Engineer: The target is a Rieske domain-containing protein from Gammaproteobacteria: MNEWINVIAVSALPEGERHLTMAKGHPILIFNLEGNFYAIEDCCTHQGLPLSDGELQGNEITCPFHGAKFNIITGEVTEPPAFENLITFETRVIEGMLQILI

The starting antibody Fv, numbered sequentially along its heavy (HC) and light (LC) chains, is: VH: EVQLLESGGGVVQPGGSLRLSCAASGFDVDYYENNWVRQAPGRGLEWVSAIGLLSTKTYYADSVKGRFTISRDNSKNTLYLQMNSLRAEDTAVYYCAKGVQYQISGTIFVAFDYWGQGTLVTVSS VL: DIVMTQSPLSLPVTPGEPASISCRSSQSLLYSNGSNLVDWYLQKPGQSPQLLIYLSSNRYSGVPDRFSGSGSGTDFTLKISRVEAEDVGVYYCMQSTQYPPTFGQGTRLEIK

Modelled complex:
Amino acid sequence: MNEWINVIAVSALPEGERHLTMAKGHPILIFNLEGNFYAIEDCCTHQGLPLSDGELQGNEITCPFHGAKFNIITGEVTEPPAFENLITFETRVIEGMLQILI
Amino acid sequence: EVQLLESGGGVVQPGGSLRLSCAASGFDVDYYENNWVRQAPGRGLEWVSAIGLLSTKTYYADSVKGRFTISRDNSKNTLYLQMNSLRAEDTAVYYCAKGVQYQISGTIFVAFDYWGQGTLVTVSS
Amino acid sequence: DIVMTQSPLSLPVTPGEPASISCRSSQSLLYSNGSNLVDWYLQKPGQSPQLLIYLSSNRYSGVPDRFSGSGSGTDFTLKISRVEAEDVGVYYCMQSTQYPPTFGQGTRLEIK
Repeated sequence: MNEWINVIAVSALPEGERHLTMAKGHPILIFNLEGNFYAIEDCCTHQGLPLSDGELQGNEITCPFHGAKFNIITGEVTEPPAFENLITFETRVIEGMLQILI
Repeated sequence: EVQLLESGGGVVQPGGSLRLSCAASGFDVDYYENNWVRQAPGRGLEWVSAIGLLSTKTYYADSVKGRFTISRDNSKNTLYLQMNSLRAEDTAVYYCAKGVQYQISGTIFVAFDYWGQGTLVTVSS
Repeated sequence: DIVMTQSPLSLPVTPGEPASISCRSSQSLLYSNGSNLVDWYLQKPGQSPQLLIYLSSNRYSGVPDRFSGSGSGTDFTLKISRVEAEDVGVYYCMQSTQYPPTFGQGTRLEIK
């Protein structure tokens, strides 16, 4: 059963920043894009390596290891060598806290 | 306890200006999408303007774009709506509303969970 | 703009009887996780609006369980299983999936 859990105060995640956290055993990478919060599993689907240090251009993150690219809003893979989409998480902001549904 | 208190309404001639205020308590205005929604007498609800959480991004209904300006003063926990070049069709009760942001499958939507009592703006010759 | 169309616009109800209010959107509001992104508000006489239902079917805090929301795609329904006197007012559906957020015309629920 999925539930809304607290992750980080939104004041601690300014526009253009990202935050890495753990929730229910999943490494989760959270982005603030122009006041909107998007959450992905911090796991490149190519070889399972972290995306947390990847370059973000617009909505697209590049895996720093082998260059696979993903849309962080939808999770869709956009460039090889990955061919599977990322896991994404729903978010909301309640009482100054960012929550994810997991 | 969350509260929103609008003020600044009144009677003004066409072409005039008014500034509405919405004093918030029980939450920080910087952490929510802040909205103005209006209701003409005997009519339904019409969204007017929004200012996004933790940002200066602003949004306007086409009917008010270029004439109205939304702003936020975090030190006073207060939302403003500057209304210029007022027209008869702007006559309405103006509400401020606290917006809870959700992101669902890449889509952003907002639920207005608290509303102020409203302030009446009358534009008449 | 997404147009939200409500029916009926006026709904007289006998206390204790059920009531049903429909809302239709000009575009699908069903998203890939199965959620319908529609909210419902009640404006009681002389009061400001209050949130009743969000995400089509979730009751907001403090809303009695006689209120329920459902729907799929472009068709959404708010039901009151047993109308009480305090339920009178105007009910609005709303979408905020794109700017501008838009409301239905309102349904006035009255005790007859």

Analyst: All structures and binding effects here are computed, not measured.

Engineer: Good or bad for binding: HC L53→P with LC L29→P and Y31→R?

Analyst: Very bad, by prediction. HC L53, in CDR-H2, rests against target F37 and V93, while neither LC residue makes steady contact. The variant has no reliable pose, so the cause is unclear. The start remains the reference.

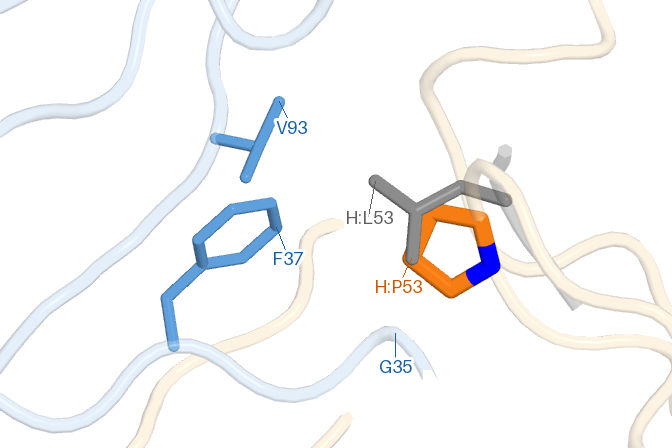
HC L53→P near target G35, F37 and V93, with the old side chain gray, the new orange and target residues blue. The close-ups each come from a single predicted structure, whose polar contacts are dashed; only those that persist from model to model count as bonds in the text.

Engineer: Is HC L54→F and V100→T with LC Y60→F worth synthesizing for tighter binding?

Analyst: No, it is predicted to bind far worse. HC L54 lies against target V10, HC V100 grazes target V93 and I94, and LC Y60 has no stable partner. Phenylalanine may crowd the V10 site, but no convincing complex emerges to show it.

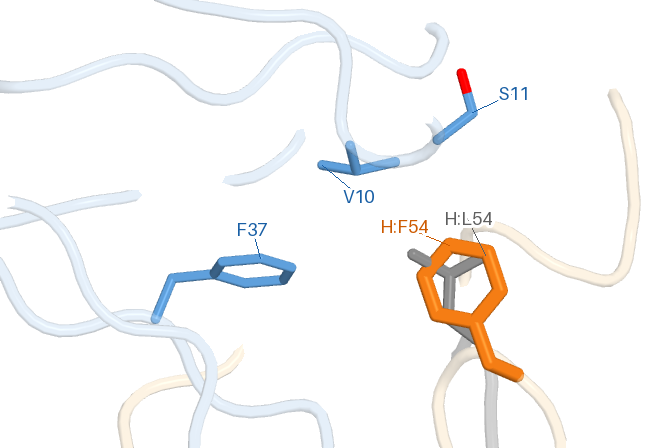
HC L54→F, overlaid on the reference pose, near target V10, S11 and F37.

Engineer: Are HC Y31→G, L54→T and V100→I likely to strengthen binding?

Analyst: No, they are expected to weaken it sharply. HC Y31, in CDR-H1, covers target V10, S11 and G96. Removing its ring while making neighboring HC 54 more polar could leave V10 exposed, though the variant's placement is uncertain.

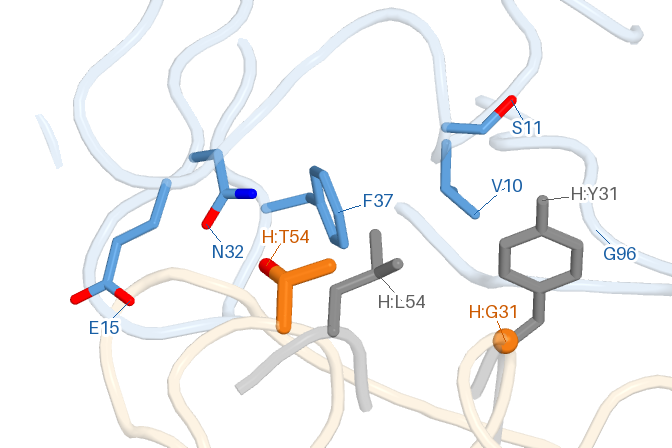
HC Y31→G and L54→T, overlaid on the reference pose, near target V10, S11 and G96.

Engineer: Tell me plainly whether HC G52→R and L53→P with LC S56→T help or harm.

Analyst: They help in the predictions, and this becomes the reference. HC G52 has no steady contact, whereas arginine lies along target G35 and hydrogen-bonds to its backbone and to target N36. HC P53 trades target F37 and V93 for G35, and LC 56 stays uninvolved.

HC S55 and Y32 gain hydrogen bonds to target E15 and the G96 backbone, respectively. Losses include HC K57's salt bridge to target E34 and HC Q101's bond to target N36. Arginine's reach and hydrogen-bond donors plausibly suit this exposed backbone, but no change is isolated. HC L53→P, shared with the first variant, is evidently tolerable here.

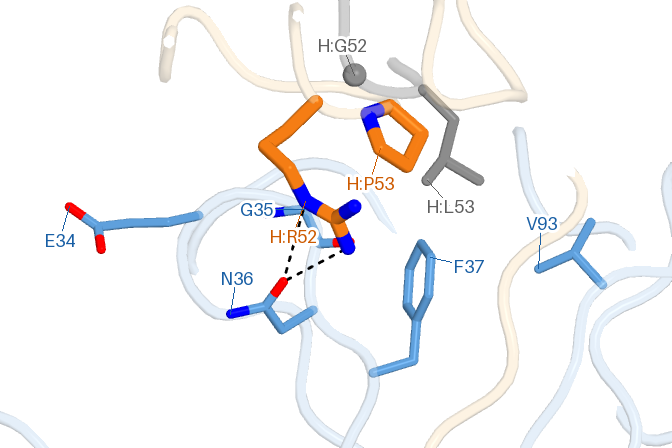
HC G52→R and L53→P near target G35, N36 and F37.

Engineer: In which direction do HC L54→I and G106→A with LC N33→R push binding?

Analyst: Steeply downward in the model, with no dependable pose. In the reference, HC L54 touches target V10 and F37, HC G106 skims target Y38 and I73, and LC N33 hydrogen-bonds to target E90. Arginine complements glutamate in charge, but may be too long here.

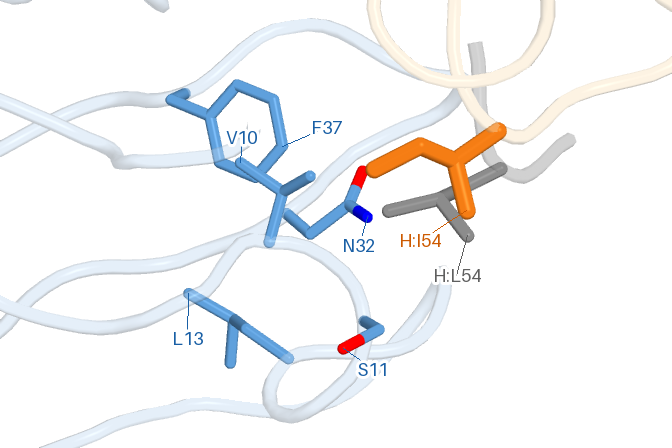
HC L54→I near target V10 and F37.

Engineer: HC P53→N, L54→S and Q103→Y: good or bad?

Analyst: Very bad, as computed, and the pose is unresolved. HC Q103, in CDR-H3, leans on target Y38, hydrogen-bonds to the target F89 backbone and pairs backbones with target T91. Tyrosine may not fit there, and the CDR-H2 changes put polar groups against target G35 and V10.

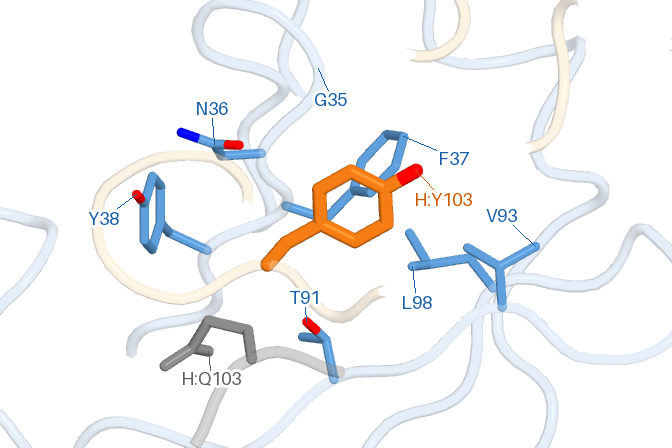
HC Q103→Y, overlaid on the reference pose, near target Y38 and T91.

Engineer: Is HC L54→M, Y102→N and I108→S worth making?

Analyst: No, predicted binding is far worse, without a credible complex. HC Y102 rests on target R92 and HC I108 on target N36. Smaller polar replacements may give up that buried surface, though methionine's share of the loss is unknown.

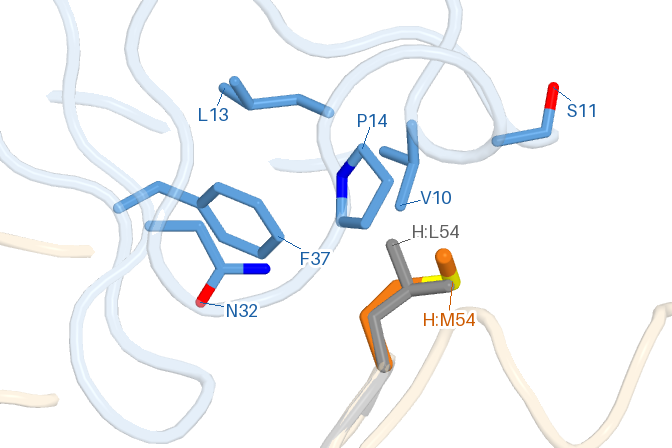
HC L54→M near target V10 and F37.

Engineer: Is HC T107→V with LC Y31→R and Y60→A likely to strengthen binding?

Analyst: Yes, by prediction, and it becomes the reference. None of these positions steadily touches the target before or after. HC Q101 settles against target V93, losing contact with target F37 and its bond to the G35 backbone. An indirect effect on loop shape is possible, but the contacts don't explain the gain.

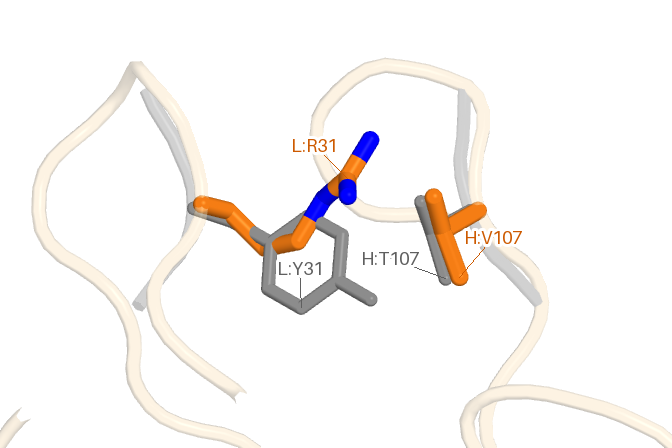
HC T107→V and LC Y31→R, with no target residue close enough to draw.

Engineer: Do HC N34→T and L54→G with LC L29→P help or harm?

Analyst: They harm predicted binding. In this reference, HC L54 touches target V10 and shares a backbone hydrogen bond with target E15, whereas glycine only brushes E15. The other changed positions stay off the target. HC Q101 regains its bond to target G35, but it and HC Y32 leave target V93, and LC N33 releases target E90. Lost hydrophobic cover probably contributes.

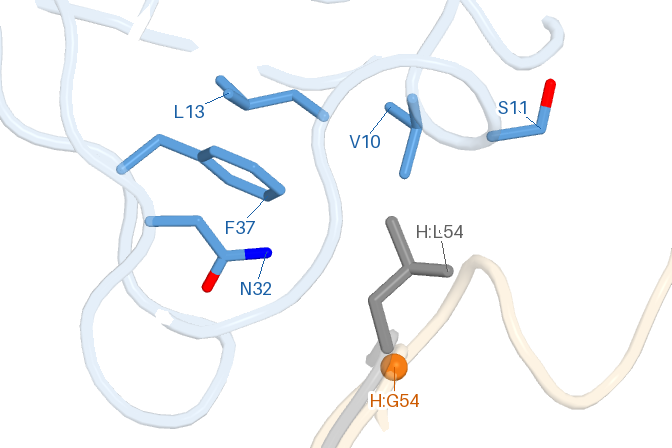
HC L54→G near target V10 and F37.

Engineer: Which way do HC Q103→R, S105→T and G106→R push binding?

Analyst: Far downward, in the calculations. HC S105 and G106 only graze the target, at E90 and at Y38 and I73. The long arginines may disrupt the pairing of HC 103 with target T91, though no trustworthy pose confirms that.

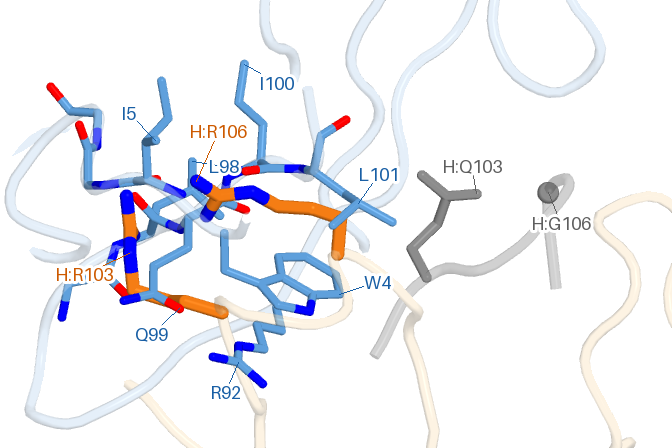
HC Q103→R and G106→R, overlaid on the reference pose, near target W4, R92 and L101.

Engineer: Good or bad: HC Y31→K, P53→Y and G106→N?

Analyst: Very bad, by prediction, with no settled placement. Lysine replaces the ring over target V10 and S11 with a flexible, charged chain. The other changes add bulk beside target G35 and Y38, where room may be limited.

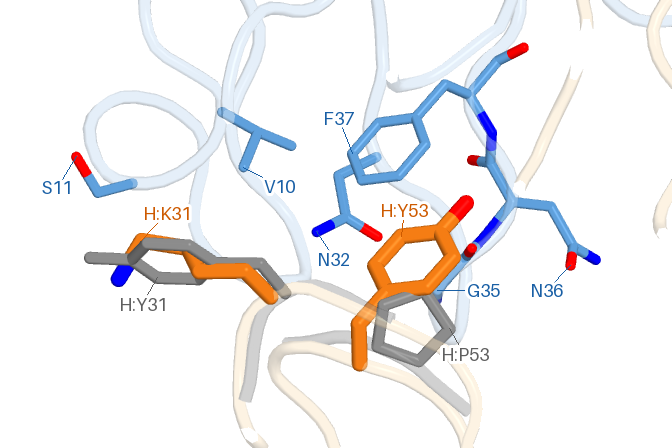
HC P53→Y and Y31→K, overlaid on the reference pose, near target V10, S11 and G35.

Engineer: Is HC Y31→S, Y32→L and L54→V worth synthesizing?

Analyst: No, it is modelled to bind worse. HC S31 barely reaches target V10. HC L32 still touches target V93 but loses tyrosine's hydrogen bonds to the target E95 and G96 backbone. HC V54 keeps target V10, adds P14 and swaps its E15 bond for one to N32. CDR-H3 gains some contacts, apparently too little to replace the tyrosines.

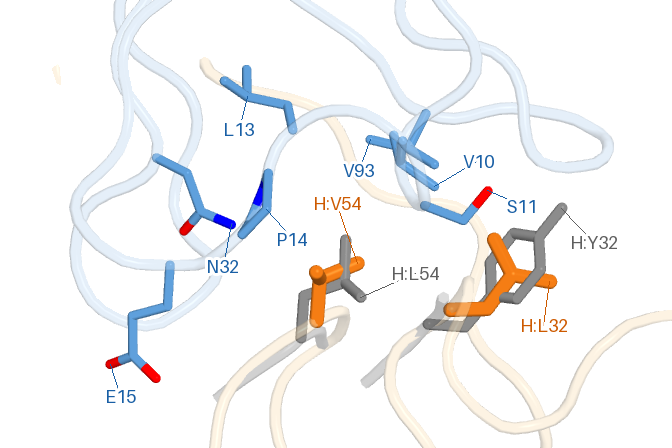
HC L54→V and Y32→L near target V10, P14, N32 and V93.

Engineer: Are HC L54→Y, S55→Y and K57→H likely to strengthen binding?

Analyst: No, a large loss is predicted, and the pose is doubtful. HC S55 hydrogen-bonds to target E15, and both it and HC K57 touch target E34. Adjacent tyrosines may crowd this acidic loop region, while histidine carries little of lysine's charge.

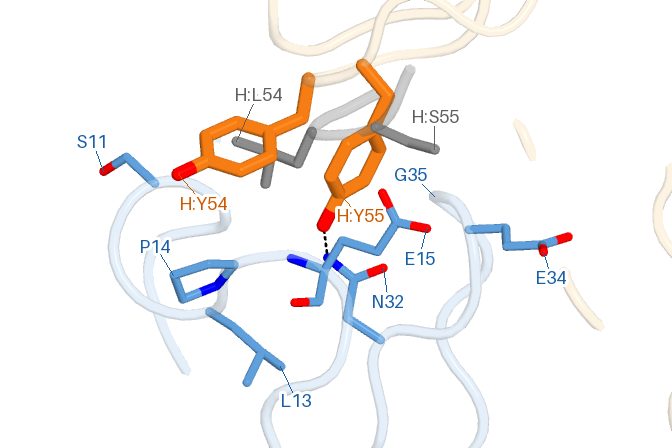
HC L54→Y and S55→Y near target E15 and E34.

Engineer: Plainly, do HC R52→Q, K57→R and V100→F help or harm?

Analyst: They harm computed binding greatly, leaving no clear pose. Glutamine may fall short of the bonds HC R52 makes to target G35 and N36. Arginine keeps the charge beside target E34, but phenylalanine adds bulk near target V93 and I94, so the blame is uncertain.

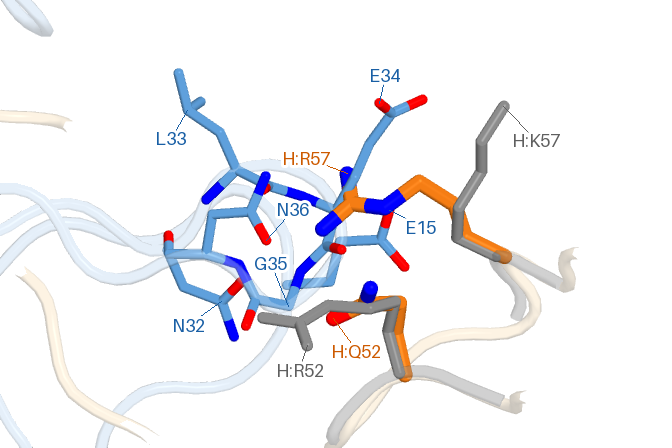
HC R52→Q and K57→R, overlaid on the reference pose, near target E34, G35 and N36.

Engineer: In which direction do HC Y31→F, L54→F and S55→W push binding?

Analyst: Sharply downward, by prediction, with no reliable complex. HC F31 keeps a ring for target V10, but the other changes enlarge CDR-H2, and tryptophan removes the hydroxyl available to target E15. Crowding is a plausible cause.

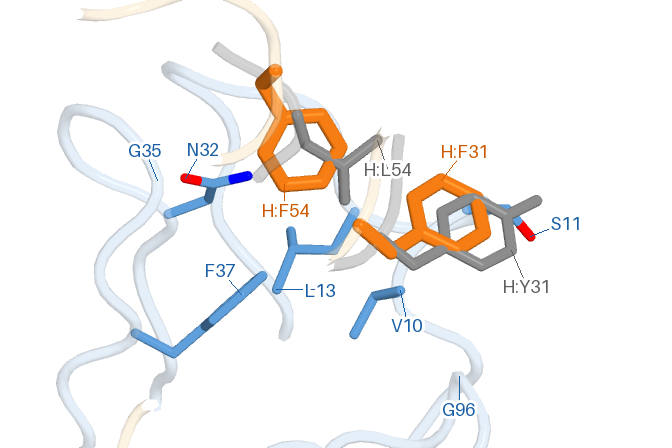
HC L54→F and Y31→F near target V10, S11 and F37.

Engineer: Which design is best overall, and what does this target want?

Analyst: The best carries HC G52→R, L53→P and T107→V with LC S56→T, Y31→R and Y60→A. It is predicted to bind far better than the start, with a moderately confident interface: VH: EVQLLESGGGVVQPGGSLRLSCAASGFDVDYYENNWVRQAPGRGLEWVSAIRPLSTKTYYADSVKGRFTISRDNSKNTLYLQMNSLRAEDTAVYYCAKGVQYQISGVIFVAFDYWGQGTLVTVSS VL: DIVMTQSPLSLPVTPGEPASISCRSSQSLLRSNGSNLVDWYLQKPGQSPQLLIYLTSNRASGVPDRFSGSGSGTDFTLKISRVEAEDVGVYYCMQSTQYPPTFGQGTRLEIK

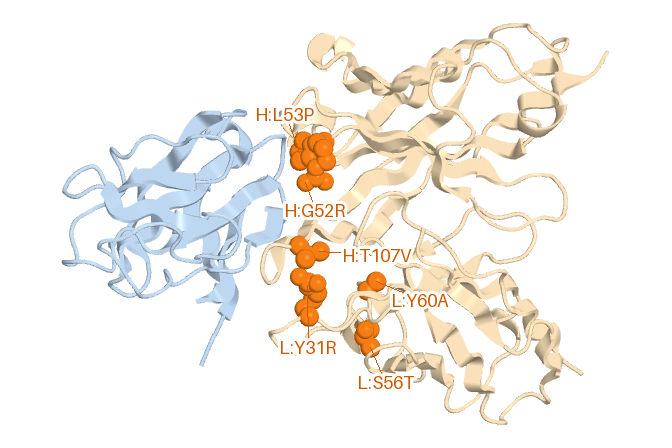
The final complex, with the target pale blue, the binder pale orange and side chains differing from the start as orange spheres.

Analyst: The predictions favor CDR-H3 pairing backbones with the target strand, through HC Q101 at V93 and HC Q103 at T91. Around that, they favor aromatic HC Y102 on target R92, hydrophobic HC I104 and I108 on target E90 and Y38, and polar LC N33 bonding to target E90.

Target V10 appears to want hydrophobic cover from HC Y31 and L54, and the target E95 and G96 backbone a donor like HC Y32. Target G35 and N36 suit a long donor, HC R52, beside compact P53, while target E15 and E34 suit small, polar HC S55 and basic K57.

The predictions argue against shrinking the CDR-H1 tyrosines, crowding HC 53 to 55 or 106, and replacing HC L54 or Q103. Every variant altering L54 fares worse, but changes always come in groups, so each single-position preference remains an inference.